The binder covers a patch of strands and loops on the ricin B-type lectin domain of putative inactive polypeptide N-acetylgalactosaminyltransferase 12 from Drosophila melanogaster. Aliphatic and aromatic side chains form the middle of this surface, and loops rich in polar residues surround it.

Target sequence: ASGHVKTLEFPKKCLTINAKSQNLFLERCSTNNTLQNWTLTYVKDLRVAGNICAEVRPNLRLGYSFCHSLGGRQSWHYDSVSNQLMSNTKCLEFTDELNIFLAICDAANGKQRWILD

Starting design, an 83-residue minibinder: DREMRIIEELAEIVAEELRKQGFSVSVSRVNELVFLRASRGKRHVGVLIPAVDYRGERVYRIEFVMREEDKVSTETINIVIKQ

The predicted pose of the binder on its target:
């Protein structure tokens, strides 16, 4: 199933591709925005528009790239108990709409809690 | 807008070059995101063209993600358009 990736703290803020940036950002959720319609696939990648995947950059910022289905920096796991979205032992975290990155997992940190719906 | 025309023009240039190399190429646009899918046998090429600001210039980064079976590589070509 596909849907929004929302922050738990601000559930109207959705993970979105910005074609004029290499990084992903948070934008007001819209059912009409195809670049907010993510699928966590069987091969564990998080993709939008069928071919574009969320990818952890070497500097731990959250970016996007063409999907390759070979894991690595495009590999994701969602823990529905903690609401953490993880890649290779680190958790997705934000500090504001433009600053989304991978950090040491801390289940007490509300900035690491996400809703996949 | 002028930026989207540039991105679409670059996409067409890339698509034509890939077709000359024997790839079957489709070009897609979703909102302002333009991407290409190309295939030739077991070789697959995905192309993105993000536009970014770098050191005061507008840079169009043509990113190629090339996959053949279990191998993947990424190449980037930067096109600088002065304002």
């Amino acid at each position: 199933a596909s849907g929004h990736v929302k922050t738990l703290e601000f559930p109207k803020k959705c993970l979105t591709i910005n074609a004029k940036s290499q990084n992903l950002f948070l934008e007001r959720c819209s059912t009409n925005n195809t670049l907010q319609n993510w699928t966590l696939t069987y091969v564990k990648d998080l993709r939008v528009a069928g071919n574009i995947c969320a990818e952890v950059r070497p500097n731990l910022r959250l970016g996007y790239s063409f999907c390759h289905s070979l894991g690595g920096r495009q590999s994701w796991h969602y823990d529905s108990v903690s609401n953490q979205l993880m890649s290779n032992t680190k958790c997705l975290e934000f500090t504001d709409e433009l600053n989304i990155f991978l950090a040491i997992c801390d289940a007490a940190n509300g900035k690491q809690r996400w809703i996949l719906d | 807008d002028r930026e989207m025309r540039i991105i679409e023009e670059l996409a067409e240039i890339v698509a034509e070059e890939l077709r000359k190399q024997g790839f079957s190429v489709s070009v897609s646009r979703v909102n302002e995101l333009v991407f290409l899918r190309a295939s030739r046998g077991k070789r697959h090429v995905g192309v993105l063209i993000p536009a970014v600001d770098y050191r005061g210039e507008r840079v169009y980064r043509i990113e190629f993600v090339m996959r053949e079976e279990d191998k993947v590589s990424t190449e980037t070509i930067n096109i600088v358009i002065k304002q």

The starting design meets the target mainly with its strands. Binder F35, L48 and V65 gather around the hydrophobic middle, which includes target I52, Y64 and F66. Binder N31 reaches the target loop from N33 to L35, while binder R67 and V72 meet the target loop carrying H68 and L70.

Each trial mutates the current lead, the best design so far, and is compared with it. All structures and all gains, losses and ties described here are computed estimates, not measurements.

## Trial 1: N31Y

N31Y, in a binder loop, ranks worse than the starting design. The asparagine hydrogen-bonds to target N33 and rests against target L35. Tyrosine touches both but makes no hydrogen bond, and binder F35 and R37 lose some of their packing. The bulky ring appears to be a poor substitute for a well-placed polar group.

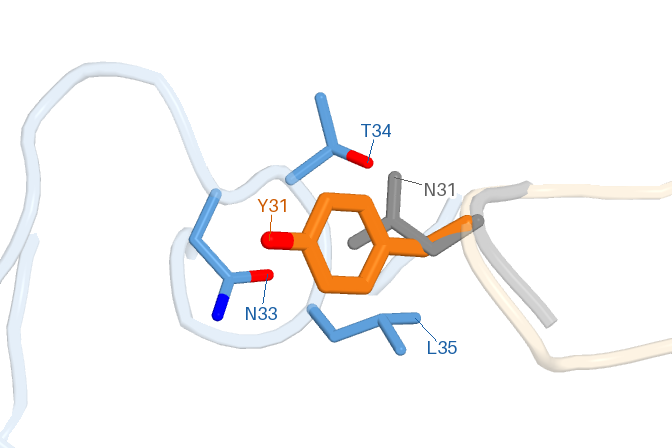
N31Y beside target N33, T34 and L35, with the old side chain in gray, the new one in orange and target residues in blue. Throughout, dashed lines are the polar contacts of just the one model drawn; the text follows the consensus of the predictions, so the two can differ.

## Trial 2: R67H

With R67H, in the binder's fifth strand, the modelled interaction gets far weaker. Arginine hydrogen-bonds to the backbone of target H68 and lies along target L70, whereas histidine holds no lasting contact, probably because it is too short to reach this loop. Binder E63 also loses its hydrogen bond to target S65, and binder F35 its contact with target A49. The starting design remains the current lead.

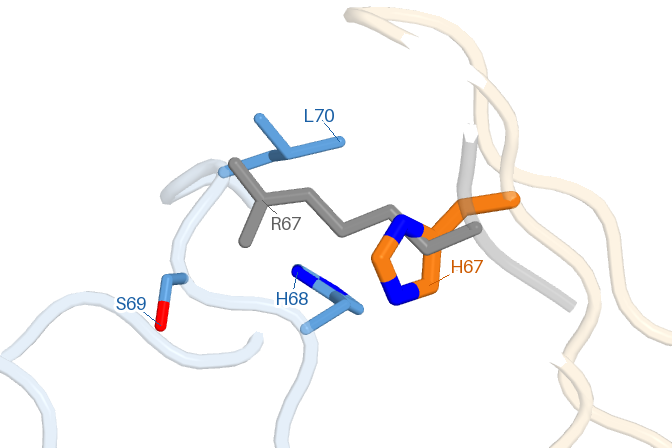
R67H with target H68, S69 and L70.

## Trial 3: N31Q+F35L

N31Q+F35L, which changes a loop and the second strand, ranks better and becomes the current lead. Glutamine carries the same amide as asparagine on a longer arm, keeping the hydrogen bond to target N33 and adding one to target T34. The new leucine stays against target I52 and F66 but gives up the phenylalanine's contacts with target A49 and N51.

Elsewhere, binder V52 now touches target K20 and binder V65 touches target H68, while binder R37 leaves target N51. Longer polar reach and a more compact hydrophobic fit are both plausible benefits, but their contributions cannot be separated.

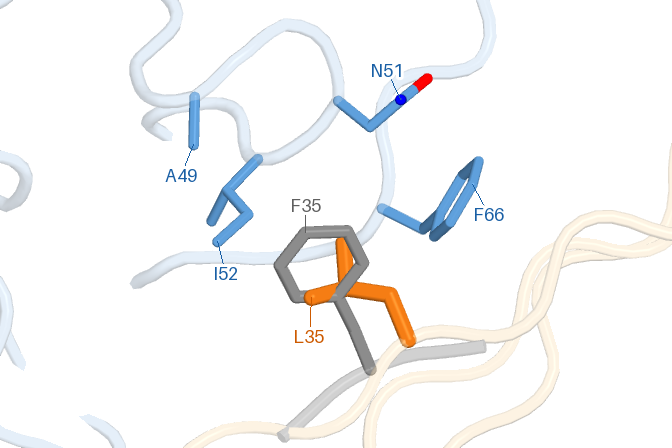
F35L with target A49, N51, I52 and F66.

## Trial 4: Q31M+R61Q

The pair Q31M+R61Q weakens the modelled interaction and is dropped. Methionine lies against target N33, T34 and L35 without the glutamine's hydrogen bonds. In the fifth strand, the new glutamine preserves the arginine's hydrogen bond and packing with target Q22. The lost polar contacts at binder position 31 are a likely cause, echoing N31Y, although removing the charge at position 61 may also matter.

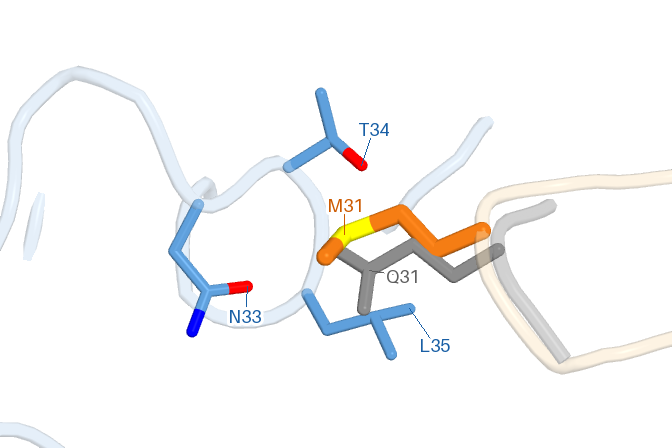
Q31M with target N33, T34 and L35.

## Trial 5: D70N

D70N leaves the ranking about the same and is not kept. This binder loop residue only grazes target L70, as either acid or amide, so its charge seems to matter little. Binder R61 loses its hydrogen bond to target Q22 and binder R37 regains contact with target N51, with no clear net effect.

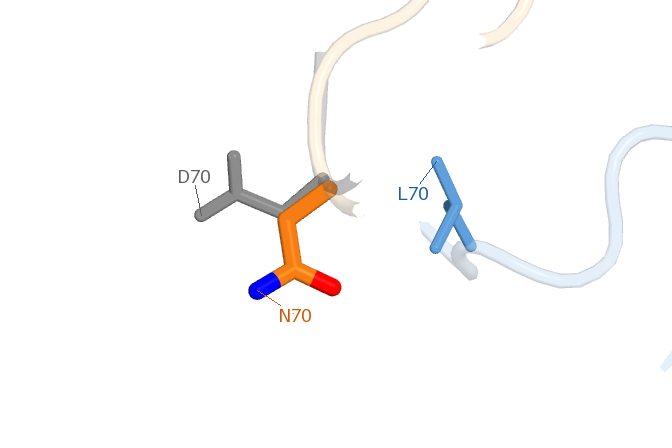
D70N near target L70.

## Trial 6: V47L

V47L, in the third strand, ranks far worse than the current lead. Both side chains have only marginal contact with target F66, and the one interface loss is between binder V65 and target H68. The contacts do not explain so large a drop. One possibility is that the β-branched valine supports the binder's own strand and core better than leucine does.

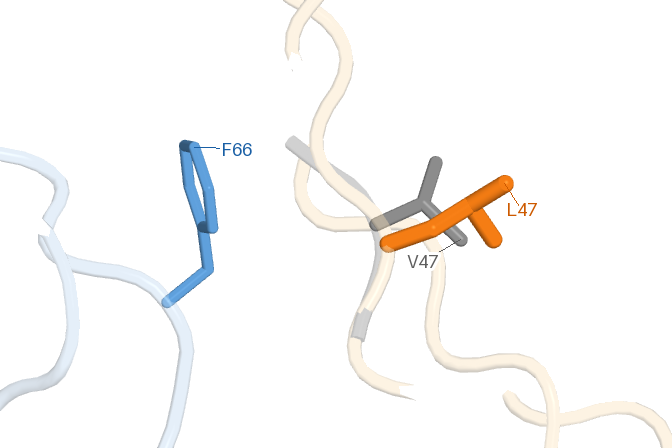
V47L near target F66.

## Trial 7: L48F

The modelled interaction becomes much weaker with L48F, at the next position along that strand. Leucine sits among target I52, Y64, S65 and F66, and phenylalanine no longer touches I52. Binder V52, R61 and E63 also lose contacts, and new salt bridges from binder D1 and E3 to target K20 do not compensate. Such scattered changes suggest that the large, rigid ring shifts how the whole binder sits.

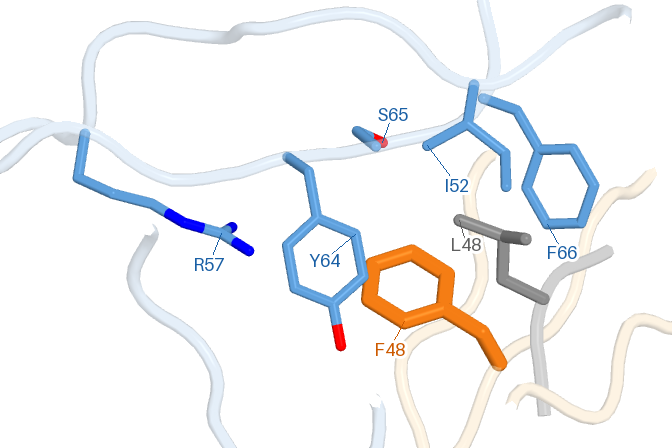
L48F with target I52, R57, Y64, S65 and F66.

## Trial 8: L48I

L48I makes the modelled interaction stronger, and it joins N31Q and F35L in the current lead. Isoleucine touches target I52, Y64, S65 and F66 just as leucine does, so the gain is not explained by new partners. The two residues have the same size, but isoleucine branches at the β-carbon. That shape favors strands and may fit this hydrophobic surface more closely.

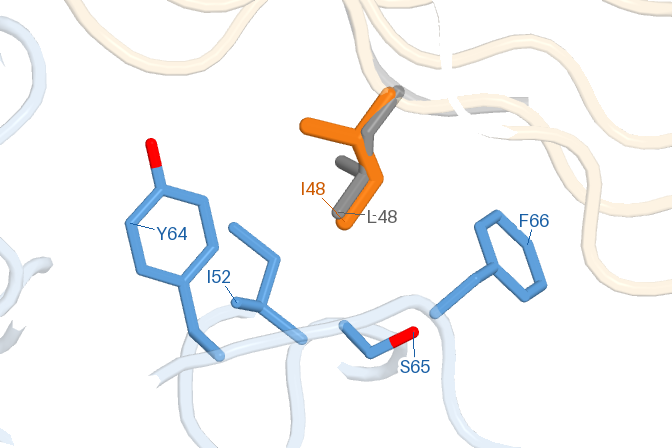
L48I with target I52, Y64, S65 and F66.

## Trial 9: I48M

I48M ranks worse, so isoleucine stays. Methionine reaches the same target residues, I52, Y64, S65 and F66, and again the contacts alone give no reason for the difference. A flexible, unbranched chain may pay more to settle into one conformation. Hydrophobicity by itself does not seem sufficient at this position.

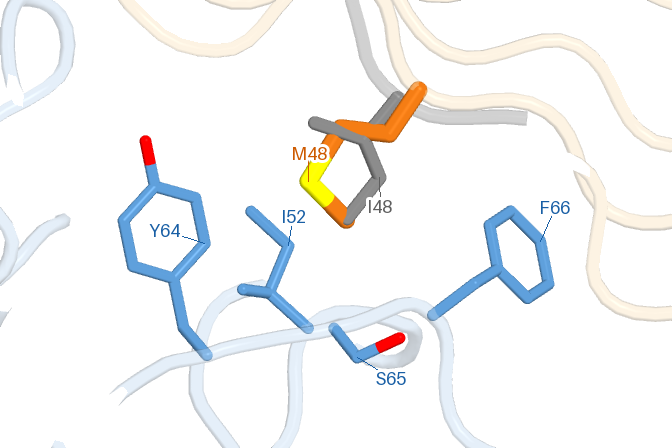
I48M with target I52, Y64, S65 and F66.

## Trial 10: R67Y

With R67Y, the design ranks about level with the current lead, which keeps its arginine. Tyrosine gives up the hydrogen bond to the backbone of target H68 and the contact with target L70, but it leans against H68 instead. Taken with R67H, this suggests that the position needs to reach the target loop, and that either hydrogen bonding or ring packing can serve.

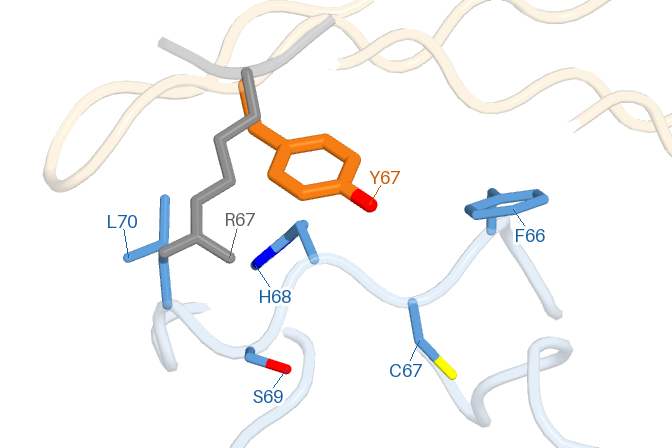
R67Y with target F66, C67, H68, S69 and L70.

## Trial 11: D53W

D53W, in the fourth strand, has no clear effect on the modelled interaction and is set aside. Aspartate makes only glancing contact with target K20, and tryptophan does no more. A large hydrophobic side chain presumably adds little when there is no target surface close enough to bury it.

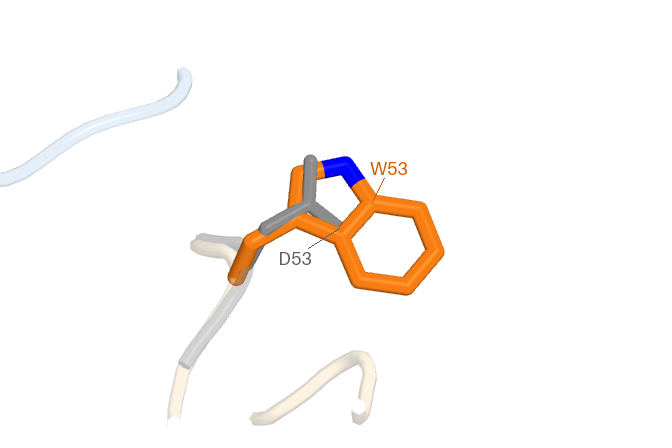
D53W, with no target residue near enough to be drawn.

## Trial 12: Q31R

The ranking holds about steady with Q31R, and glutamine is retained. In the current lead, binder Q31 hydrogen-bonds to target N33 and touches target L35, and arginine does both. The designs with tyrosine or methionine here lack that bond and rank worse, so hydrogen bonding to N33 appears more important than charge or exact length.

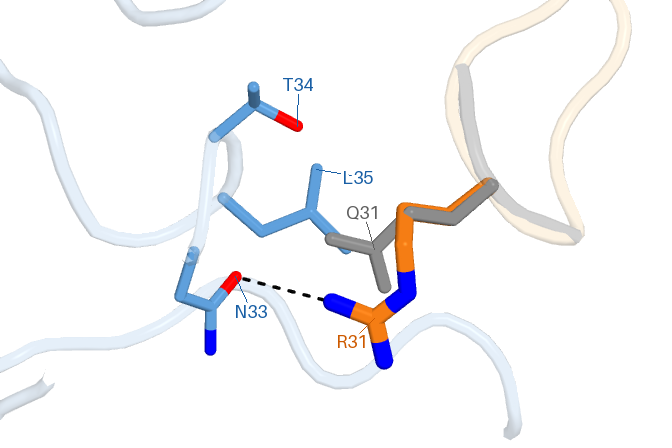
Q31R with target N33, T34 and L35.

## Trial 13: R37D+E69G

R37D+E69G roughly ties with the current lead and is not carried forward. Binder position 37, in the second strand, stays in contact with target F66 despite the charge reversal. Loop position 69 merely brushes target L70 before and after. Neither original side chain forms a salt bridge with the target, which may be why the pair is tolerated.

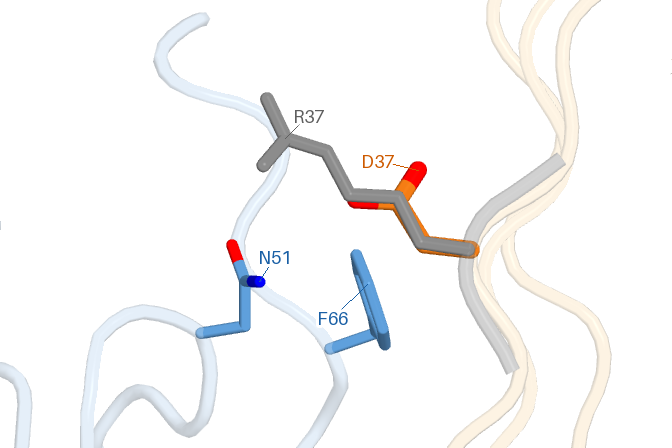
R37D with target N51 and F66.

## Trial 14: G46Y

G46Y, in the third strand, greatly weakens the modelled interaction. Glycine scarcely meets target F66, whereas tyrosine presses against it. However, binder I48 loses contact with target S65 and F66, and binder V65 also comes away from F66. New contacts from binder V30 to target I52 and from binder R37 to target N51 do not make up for this. The glycine probably leaves the room that F66 needs to nestle against the binder's sheet.

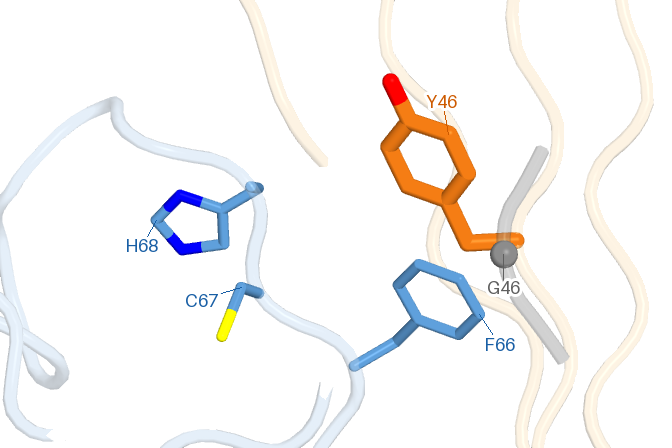
G46Y with target F66, C67 and H68.

## Trial 15: L33A+I48L

L33A+I48L ranks far worse and is discarded. The binder can no longer be placed reliably on the target, so its new contacts are unknown. In the current lead, binder L33 in the second strand touches target A19, and binder I48 occupies the hydrophobic middle.

I48L undoes the gain of trial 8, but the lead from trial 3 also has L48 and still forms a defined interface. Only L33A separates that design from this one, which suggests that the leucine's bulk at position 33 helps to seat the binder or support its sheet.

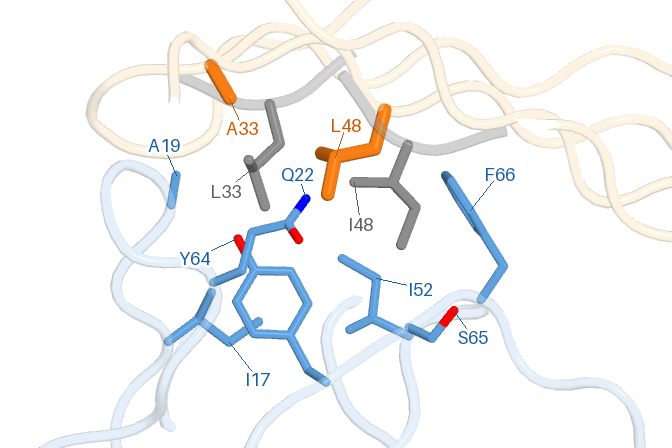
L33A and I48L with target I17, A19, Q22, I52, Y64, S65 and F66.

## Trial 16: Q21R+D70N

The modelled interaction is essentially unchanged by Q21R+D70N, and neither mutation is kept. Binder position 21, in the first helix, has no persistent target contact as either residue, and position 70 again only skims target L70. Binder R61 is no longer close to the like-charged target R57, but this brings no evident benefit.

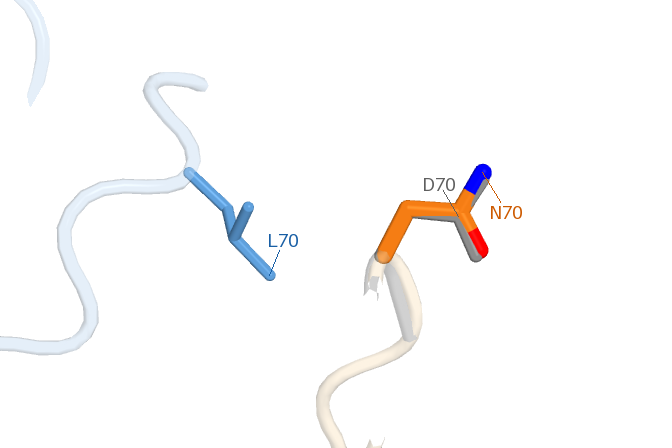
D70N beside target L70.

## Trial 17: L35I

L35I, in the binder's second strand, ranks on a par with the current lead, so leucine stays. Both isomers lie against target I52 and F66, and binder R37 picks up contact with target N51. The same exchange helps at binder position 48, so position 35 seems less sensitive to where the side chain branches.

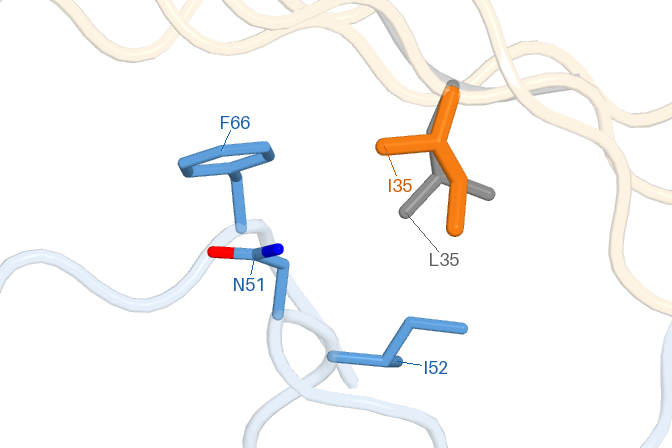
Binder L35I with target N51, I52 and F66.

## Trial 18: E63A

E63A, in the fifth strand, makes little difference to the ranking and is not adopted. Glutamate forms a salt bridge with target R57 and a hydrogen bond to target S65, but it also sits near the negatively charged target E55. Alanine has none of these interactions. The attractions may be roughly cancelled by that repulsion and by the cost of stripping water from a carboxylate.

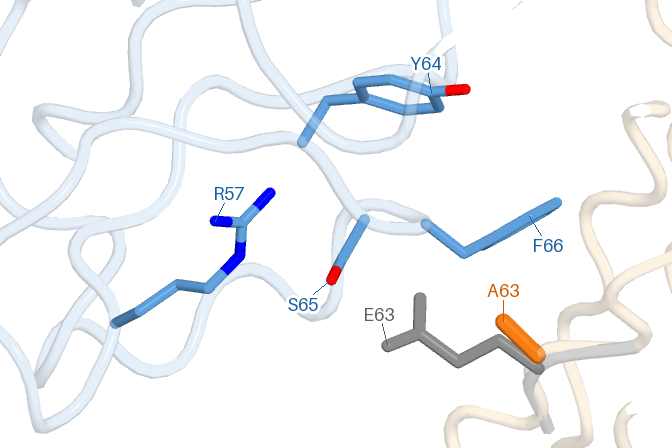
E63A with target R57, Y64, S65 and F66.

## The resulting design and what the target favors

The best design overall is the lead from trial 8, N31Q+F35L+L48I. It ranks far better than the starting design, and its interface is predicted with confidence.

Final sequence: DREMRIIEELAEIVAEELRKQGFSVSVSRVQELVLLRASRGKRHVGVIIPAVDYRGERVYRIEFVMREEDKVSTETINIVIKQ

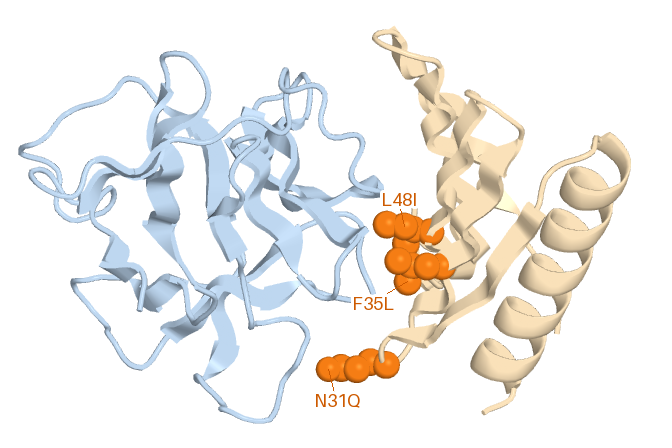
The whole final complex, with the target in pale blue, the binder in pale orange and the side chains changed by N31Q+F35L+L48I as orange spheres.

The predictions favor a sheet that lays medium-sized aliphatic side chains over target I52, Y64 and F66. Binder position 48 is selective, preferring isoleucine to leucine, methionine and especially phenylalanine. Position 35 accepts leucine or isoleucine, and binder V65 completes the packing around target F66. Binder G46, V47 and L33 are best preserved, since enlarging either of the first two or trimming the last goes with a much weaker modelled interaction.

At the edges, the predictions favor a side chain at binder position 31 that hydrogen-bonds to target N33, such as glutamine or arginine, over one that only packs there. Position 67 needs enough reach to meet target H68, which arginine and tyrosine have and histidine appears to lack. The substitutions tried at binder positions 21, 37, 53, 63, 69 and 70 are about neutral, so altering charge there offers little predicted gain. The main thing to avoid is extra bulk in the middle of the binder's third strand, even when it creates a new contact.